User: A tyrosine sits among leucines on a helix of my target, the acetoin utilization protein AcuB from Bacillaceae. What suits a binder at that site?

Target sequence: MKIKTIMRTNVPTLTNTHTIEDAIALMESASIRHIPITNGDTAVIGIVSDRDIRDIRPSTLSVTKEATDFLQPVTKIMSTPVLTAHPDDDVQEVARLFFQHRVGCLPVVDNDRLAGLITESDMLYSLTKLLGADQPSSIIEVCVHNRPGQLADVATVFKKERINIVSAVAYPSKKADKYMLSFRVQTIDPRRIIAALQLAGYEVYNPPFPVLGGSNE

Starting minibinder: DDDDDDRRFRSFRKDGLLYGVLEFTFQGYRFVVILVVELRGDSLLVRVYDPQIDPRGDVYKDYLVVILS

Co-folded model of the target and the binder:
Amino acid sequence: MKIKTIMRTNVPTLTNTHTIEDAIALMESASIRHIPITNGDTAVIGIVSDRDIRDIRPSTLSVTKEATDFLQPVTKIMSTPVLTAHPDDDVQEVARLFFQHRVGCLPVVDNDRLAGLITESDMLYSLTKLLGADQPSSIIEVCVHNRPGQLADVATVFKKERINIVSAVAYPSKKADKYMLSFRVQTIDPRRIIAALQLAGYEVYNPPFPVLGGSNE
Amino acid sequence: DDDDDDRRFRSFRKDGLLYGVLEFTFQGYRFVVILVVELRGDSLLVRVYDPQIDPRGDVYKDYLVVILS
Repeated sequence: MKIKTIMRTNVPTLTNTHTIEDAIALMESASIRHIPITNGDTAVIGIVSDRDIRDIRPSTLSVTKEATDFLQPVTKIMSTPVLTAHPDDDVQEVARLFFQHRVGCLPVVDNDRLAGLITESDMLYSLTKLLGADQPSSIIEVCVHNRPGQLADVATVFKKERINIVSAVAYPSKKADKYMLSFRVQTIDPRRIIAALQLAGYEVYNPPFPVLGGSNE
Repeated sequence: DDDDDDRRFRSFRKDGLLYGVLEFTFQGYRFVVILVVELRGDSLLVRVYDPQIDPRGDVYKDYLVVILS
């Protein structure tokens, strides 16, 4: 999945001539928590977050420090050097950057120009959408032999029962020479499809859920 | 409802793991989804939990998706 499909576009920015007060105002007016900082309209030189501003709040200042500290340039508090992503990067590449560098937000840059913004939360939410977990659904797992065509054969049972498959993944079973096919399906009562799969001869696993007919391990 | 207004998503880090929690309501049912992401070497291990309550209160299914580098 390419970052360009999940990144935020039309990103508000500030320049190195703007103040911390300007950043606070923009965060409030645009309801945003991160602002890329540019050197005019060409290159991203940093990023400022609501956390960066919180770390300079007057509650941590001496009696001689006042709200006028917010008139200082944003460049005094911005994160720099800034780590960036490319619109054609895959989500796993960007996820690795978030983990390795402990950043919560990345500007997305193409040919030295700001193309968008991606936050750690946006990435995580996109993973839930990719897996179909953001929809009313049930999880059904089927243990199959590690042979070609198993996914297609199992999916035919869902087709016959007119059950929409929201996502399907395959991973190795703990049992040798077997795979787990994990389906997220568009139903909140999976009892009929479980029965159909069992009648077709499949070993079916289903999480214990109030609508389930029993325990599976 | 038909609206997504009760949809809430939050994320946080704890003990080297990255968590996402998605909550929403559909046709009177409450859905809670927990995403757990871990970096193991060069690989991302992604787990999705539907910790929906059975009558005994147990948390029941992880759903493993490995994103390889």

Reply: The binder lays its strands across that helix, around target L124 and Y125, and over the loop at target A133 to P136. All structures and binding effects here are computed, not measured.

User: What does V37S do in the binder's third strand?

Reply: It is predicted to be very harmful. Valine lightly contacts target F99, L124 and L127, whereas the serine variant cannot be placed reliably. A polar hydroxyl probably suits this greasy patch poorly.

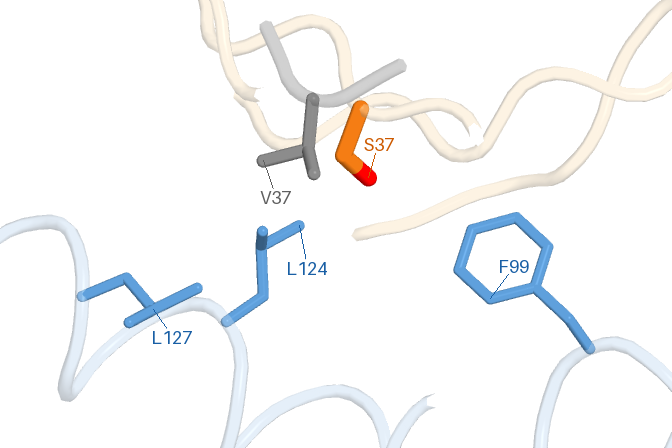
V37S beside target F99, L124 and L127, with the old side chain gray, the new orange and target residues blue. The close-ups each come from a single predicted structure, whose polar contacts are dashed; the description keeps to bonds found in a majority of the models.

User: And L35E, on the same strand?

Reply: Predicted binding is much weaker. Leucine rests against target L124, L127 and T128; glutamate leaves the binding arrangement uncertain. Burying a charge there is probably costly.

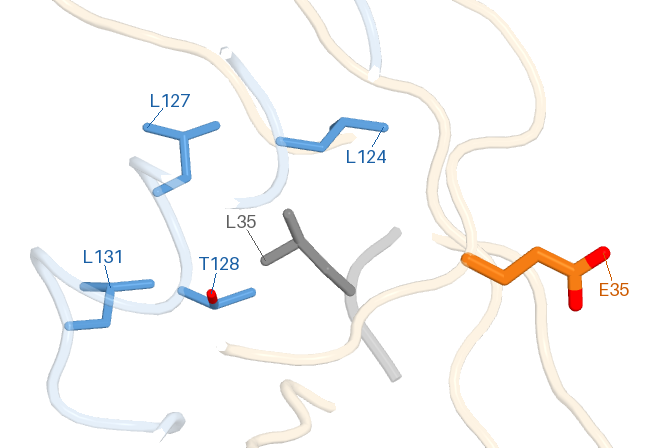
L35E laid onto the earlier pose, with target L124, L127, T128 and L131.

User: What about D4I, in the N-terminal loop?

Reply: It comes out ahead in the prediction and becomes the running best. Aspartate has no lasting contact, while isoleucine meets the nonpolar ring of target P136. The binder also shifts, bringing its V37 against target L124 in place of L35, so the benefit may be partly indirect.

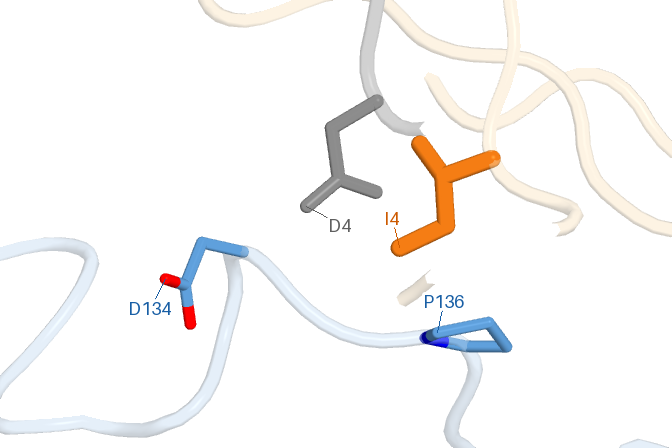
D4I with target D134 and P136, the old binder laid onto the new pose.

User: How does D50Y fare in the fourth strand?

Reply: It is predicted to be harmless, with no gain, and is not kept. Aspartate touches target I139 and forms a salt bridge with R184. In a shifted pose, tyrosine lies against target A133, S137 and R184 and hydrogen-bonds to the Q135 and S137 backbone, perhaps offsetting the lost charge pair.

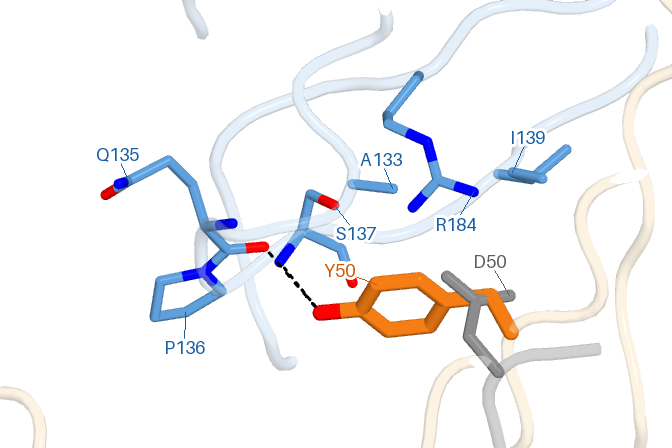
D50Y with target A133, Q135, P136, S137, I139 and R184.

User: Suppose F24L, Y63E and V66A come together?

Reply: The variant is expected to hurt binding. F24 covers target D134, Q135 and P136, but leucine retains only D134. E63 trades slight contact with target I139 and E141 for P208, and A66 gains target L131 as the binder shifts. Losing the aromatic cover may matter, though no edit is isolated.

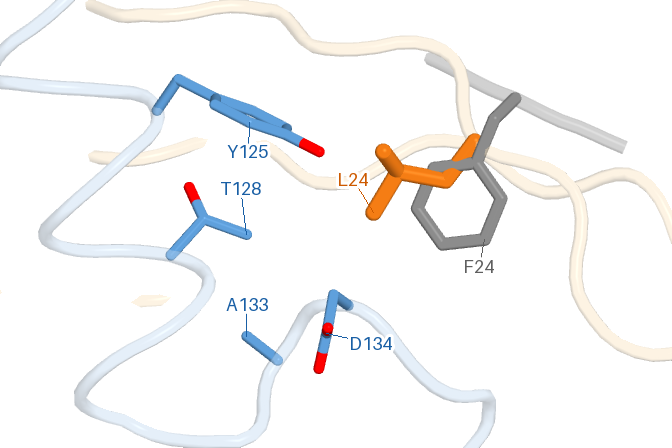
F24L with target Y125, T128, A133 and D134, the old binder laid onto the new pose.

User: What happens with R7Y, in the N-terminal loop?

Reply: Predicted binding is about unchanged, so arginine stays. It hydrogen-bonds to target Y125 and the D134 backbone. Tyrosine keeps the Y125 bond and adds packing there but loses D134, apparently an even exchange.

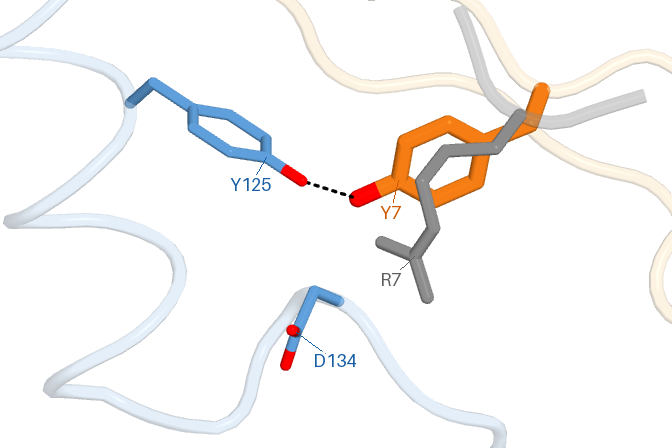
R7Y with target Y125 and D134.

User: And F9N, L35V and D50E together?

Reply: They come out level in the prediction and are not kept. N9 only grazes target S121 and Y125, where phenylalanine sits firmly and also reaches L124. V35 keeps target T128 but loses L127, and E50 leaves target I139 and R184 to skim Q135 through S137. The binder sits differently, and these thinner contacts do not explain the tie.

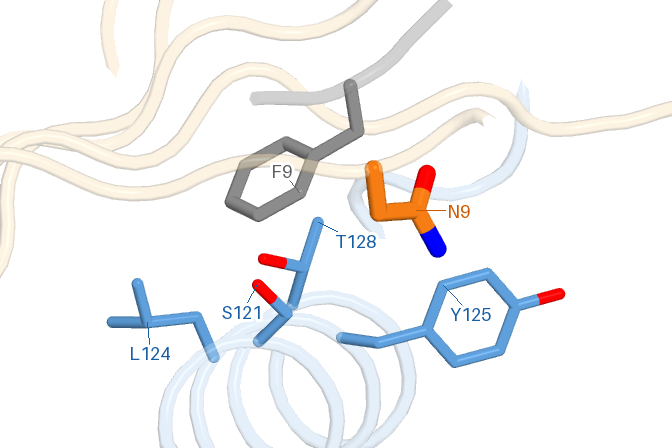
F9N with target S121, L124, Y125 and T128.

User: What does G20M do in the second strand?

Reply: It is predicted to weaken binding sharply. Glycine just brushes target L124, and methionine yields no dependable model of the complex. The long side chain probably lacks room against the helix.

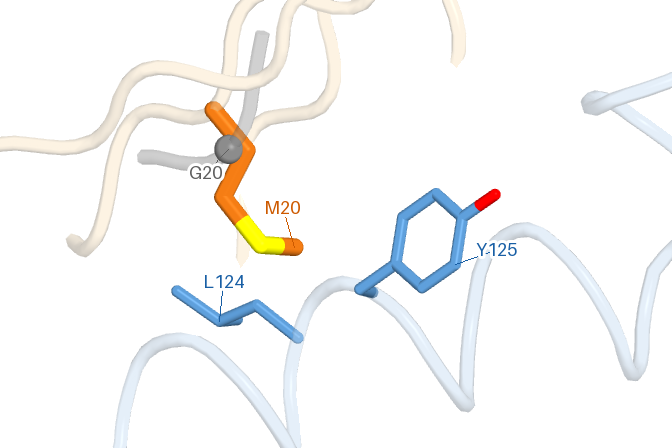
G20M laid onto the earlier pose, with target L124 and Y125.

User: How about F9Y, Y29N and Y63F?

Reply: This variant falls far behind in the prediction, with no trustworthy placement. Beforehand, F9 lies on target S121, L124 and Y125, Y29 on target I188, and Y63 grazes target I139 and E141. An added hydroxyl at 9 or a lost ring at 29 could be responsible, but the effects cannot be separated.

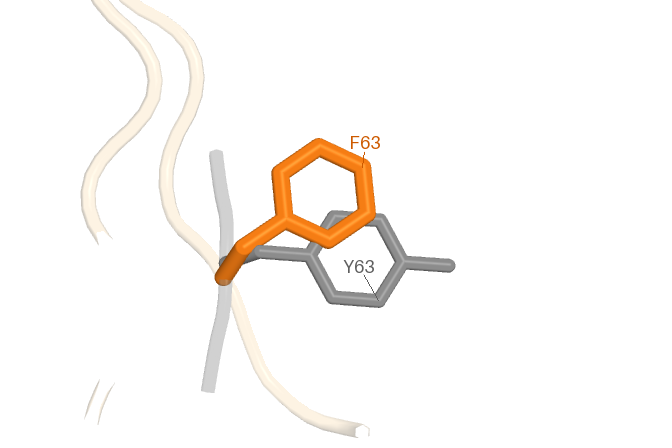
Y63F laid onto the earlier pose, with no target residue close enough to draw.

User: What about Q52I, D58N and D62Y, in the last two strands?

Reply: Together they are predicted to strengthen binding, and all join the running best. None of the old side chains holds a steady contact at this stage. Now Y62 rests on target I139 and P207, I52 brushes target S137, and N58 stays free. The ring on nonpolar surface is a plausible contributor, though the credit belongs to the set.

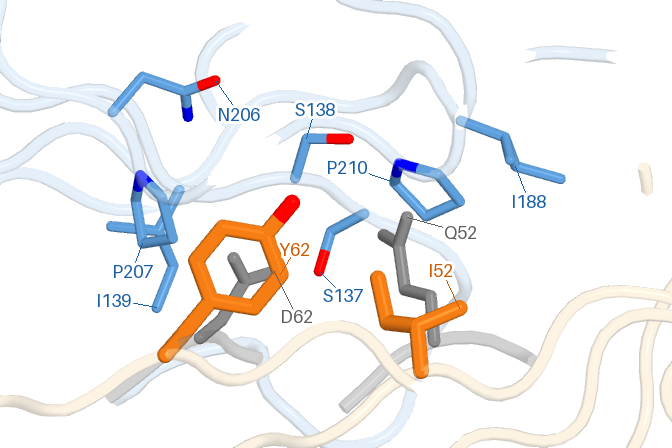
D62Y and Q52I with target S137, S138, I139, I188, N206, P207 and P210.

User: And P51Y, in the fourth strand?

Reply: It is expected to help and is carried forward. Neither residue engages the target steadily, so direct contact does not explain it. Elsewhere, binder L35 regains target L127 and binder L44 meets target Q92. Replacing proline might let the strand settle better.

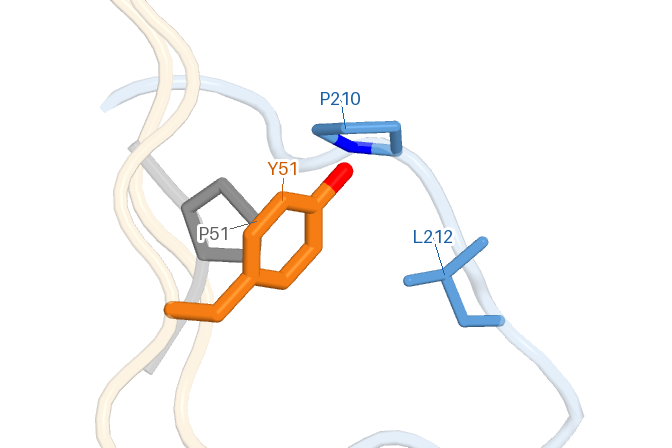
P51Y with target P210 and L212.

User: How do R13Y, V46T and Y63H fare?

Reply: Predicted binding is weaker. Binder R13 forms a salt bridge with target E120 and hydrogen-bonds to the F98 and V103 backbone, despite the like charge of nearby R102. Tyrosine keeps the F98 bond, touches F99 and hydrogen-bonds to E120, but loses the charge pair and V103. T46 gives up light contact with target L127 and L131, while H63 grazes target E141. The lost salt bridge is only one possible cause.

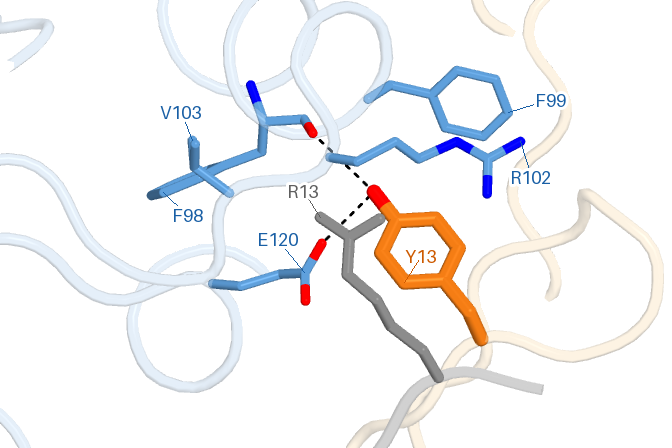
R13Y with target F98, F99, R102, V103 and E120.

User: What does G20A do?

Reply: It is predicted to be helpful and enters the running best. Alanine keeps glycine's light touch on target L124 and adds T128. A methyl apparently fits where methionine does not. The pose also shifts, putting binder I4 on target S121 and Y125, while binder R7 loses its bond to target D134.

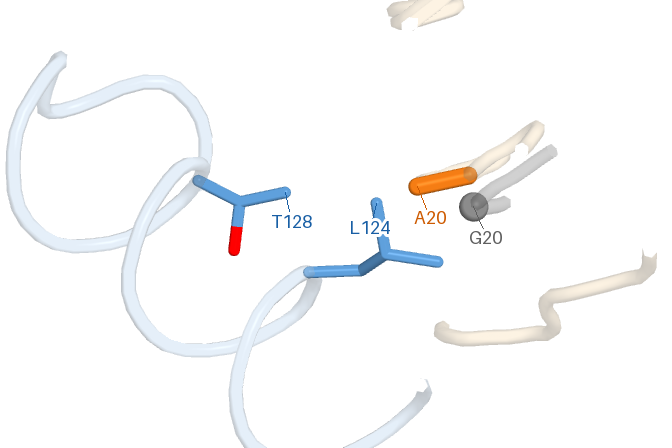
G20A with target L124 and T128.

User: And F26M, on that same strand?

Reply: It comes out behind in the prediction. Phenylalanine spans target P136 and I188, while methionine holds only P136. A broad ring seems better at bridging them.

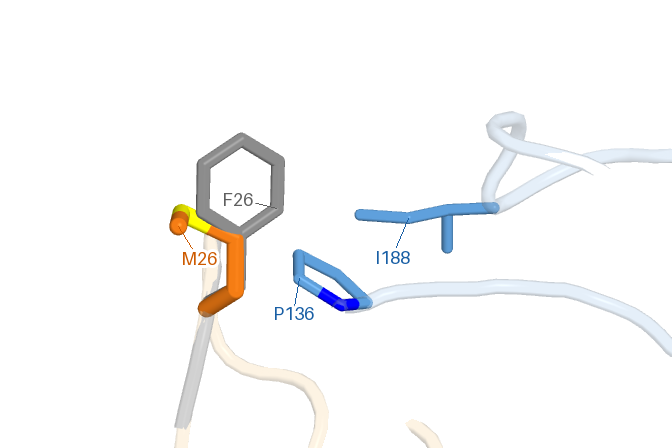
F26M with target P136 and I188.

User: What about D50N?

Reply: It is predicted to weaken binding. Contact with target I139 remains, but the salt bridge to R184 becomes a hydrogen bond. The shapes are so similar that charge probably matters, unless new contacts compensate, as tyrosine's may.

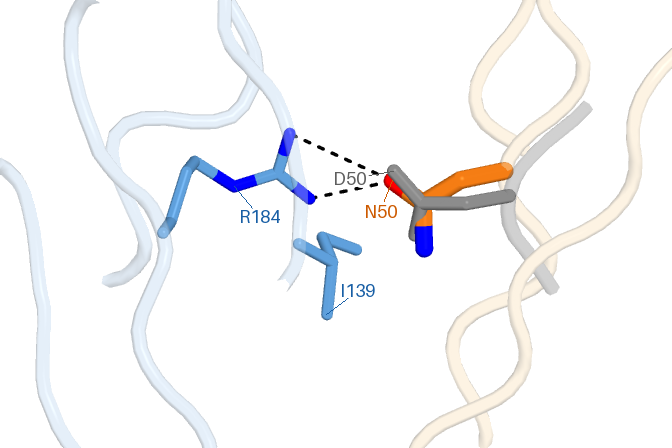
D50N with target I139 and R184.

User: How does I52V fare?

Reply: It is predicted to be neutral, and isoleucine stays. Valine loses faint contact with target S137 and S138, which seems to contribute little.

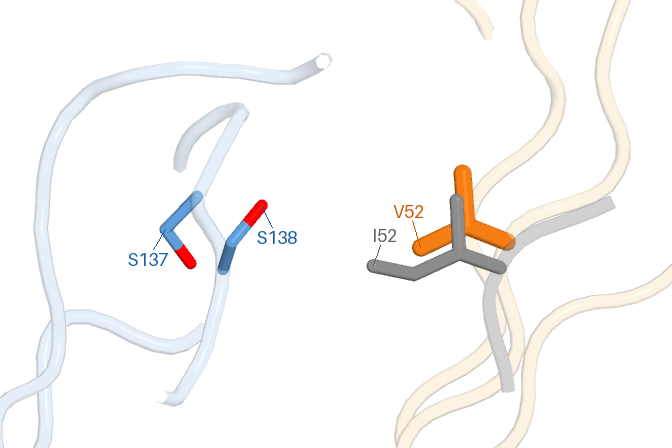
I52V with target S137 and S138.

User: And Y60E, in the fifth strand?

Reply: Predicted binding holds about steady, and the edit is not kept. Glutamate gives up tyrosine's contact with target P207. Binder Y49 gains target F209 and P210, and binder I34 gains target L212, possibly compensating.

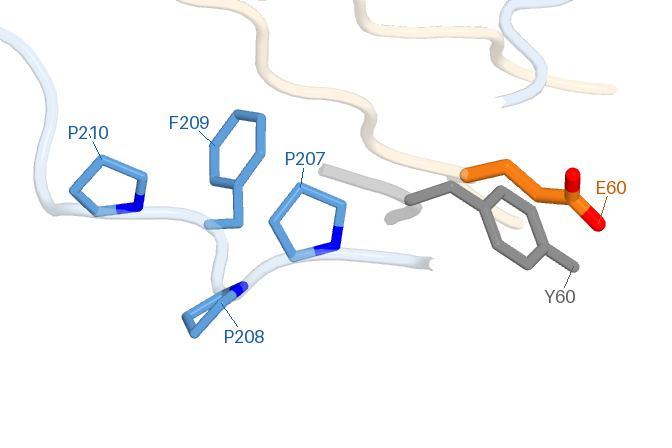
Y60E with target P207, P208, F209 and P210.

User: What does D50P do?

Reply: It is expected to hurt. Proline still touches target I139 but cannot pair with R184, and it may also strain the strand. As with asparagine, the salt bridge goes with little to replace it.

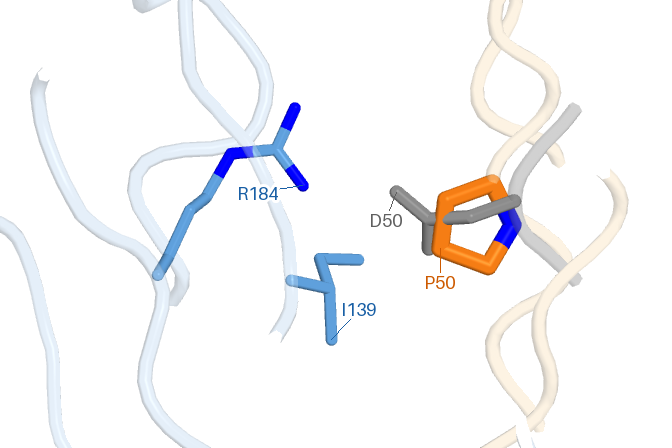
D50P with target I139 and R184.

User: Which design is best overall, and what does this target want?

Reply: The best carries D4I, G20A, P51Y, Q52I, D58N and D62Y. Its predicted binding is much stronger than the start's, with a confidently modelled interface.

Final sequence: DDDIDDRRFRSFRKDGLLYAVLEFTFQGYRFVVILVVELRGDSLLVRVYDYIIDPRGNVYKYYLVVILS

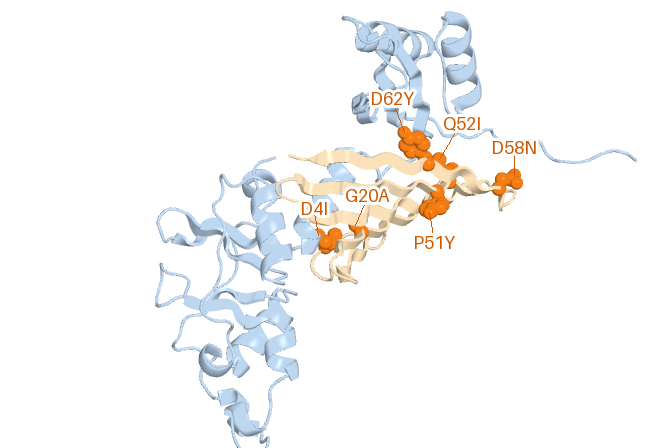
The final complex, target pale blue and binder pale orange, with side chains that differ from the start as orange spheres.

The predictions favor a nonpolar face against target F99, L124, L127 and T128, with binder L35 and V37 hydrophobic and alanine at 20. Binder F9 and L18 also line this patch, though neither is varied alone. Isoleucine is favored over aspartate at binder position 4, ending up beside target Y125.

Around target P136 and I188, the predictions favor aromatic cover, most clearly from binder F26 and less certainly from F24 and Y29. Binder D50 supplies a useful charge opposite target R184, and binder R13 pairs with target E120, though its role is not isolated. Tyrosine is favored at binder position 51, and at 62 as part of a set, while 7, 52 and 60 tolerate the replacements tried.

The predictions argue against glutamate at 35, serine at 37, a long side chain at 20, methionine at 26, and removing the charge at 50 without compensating contacts.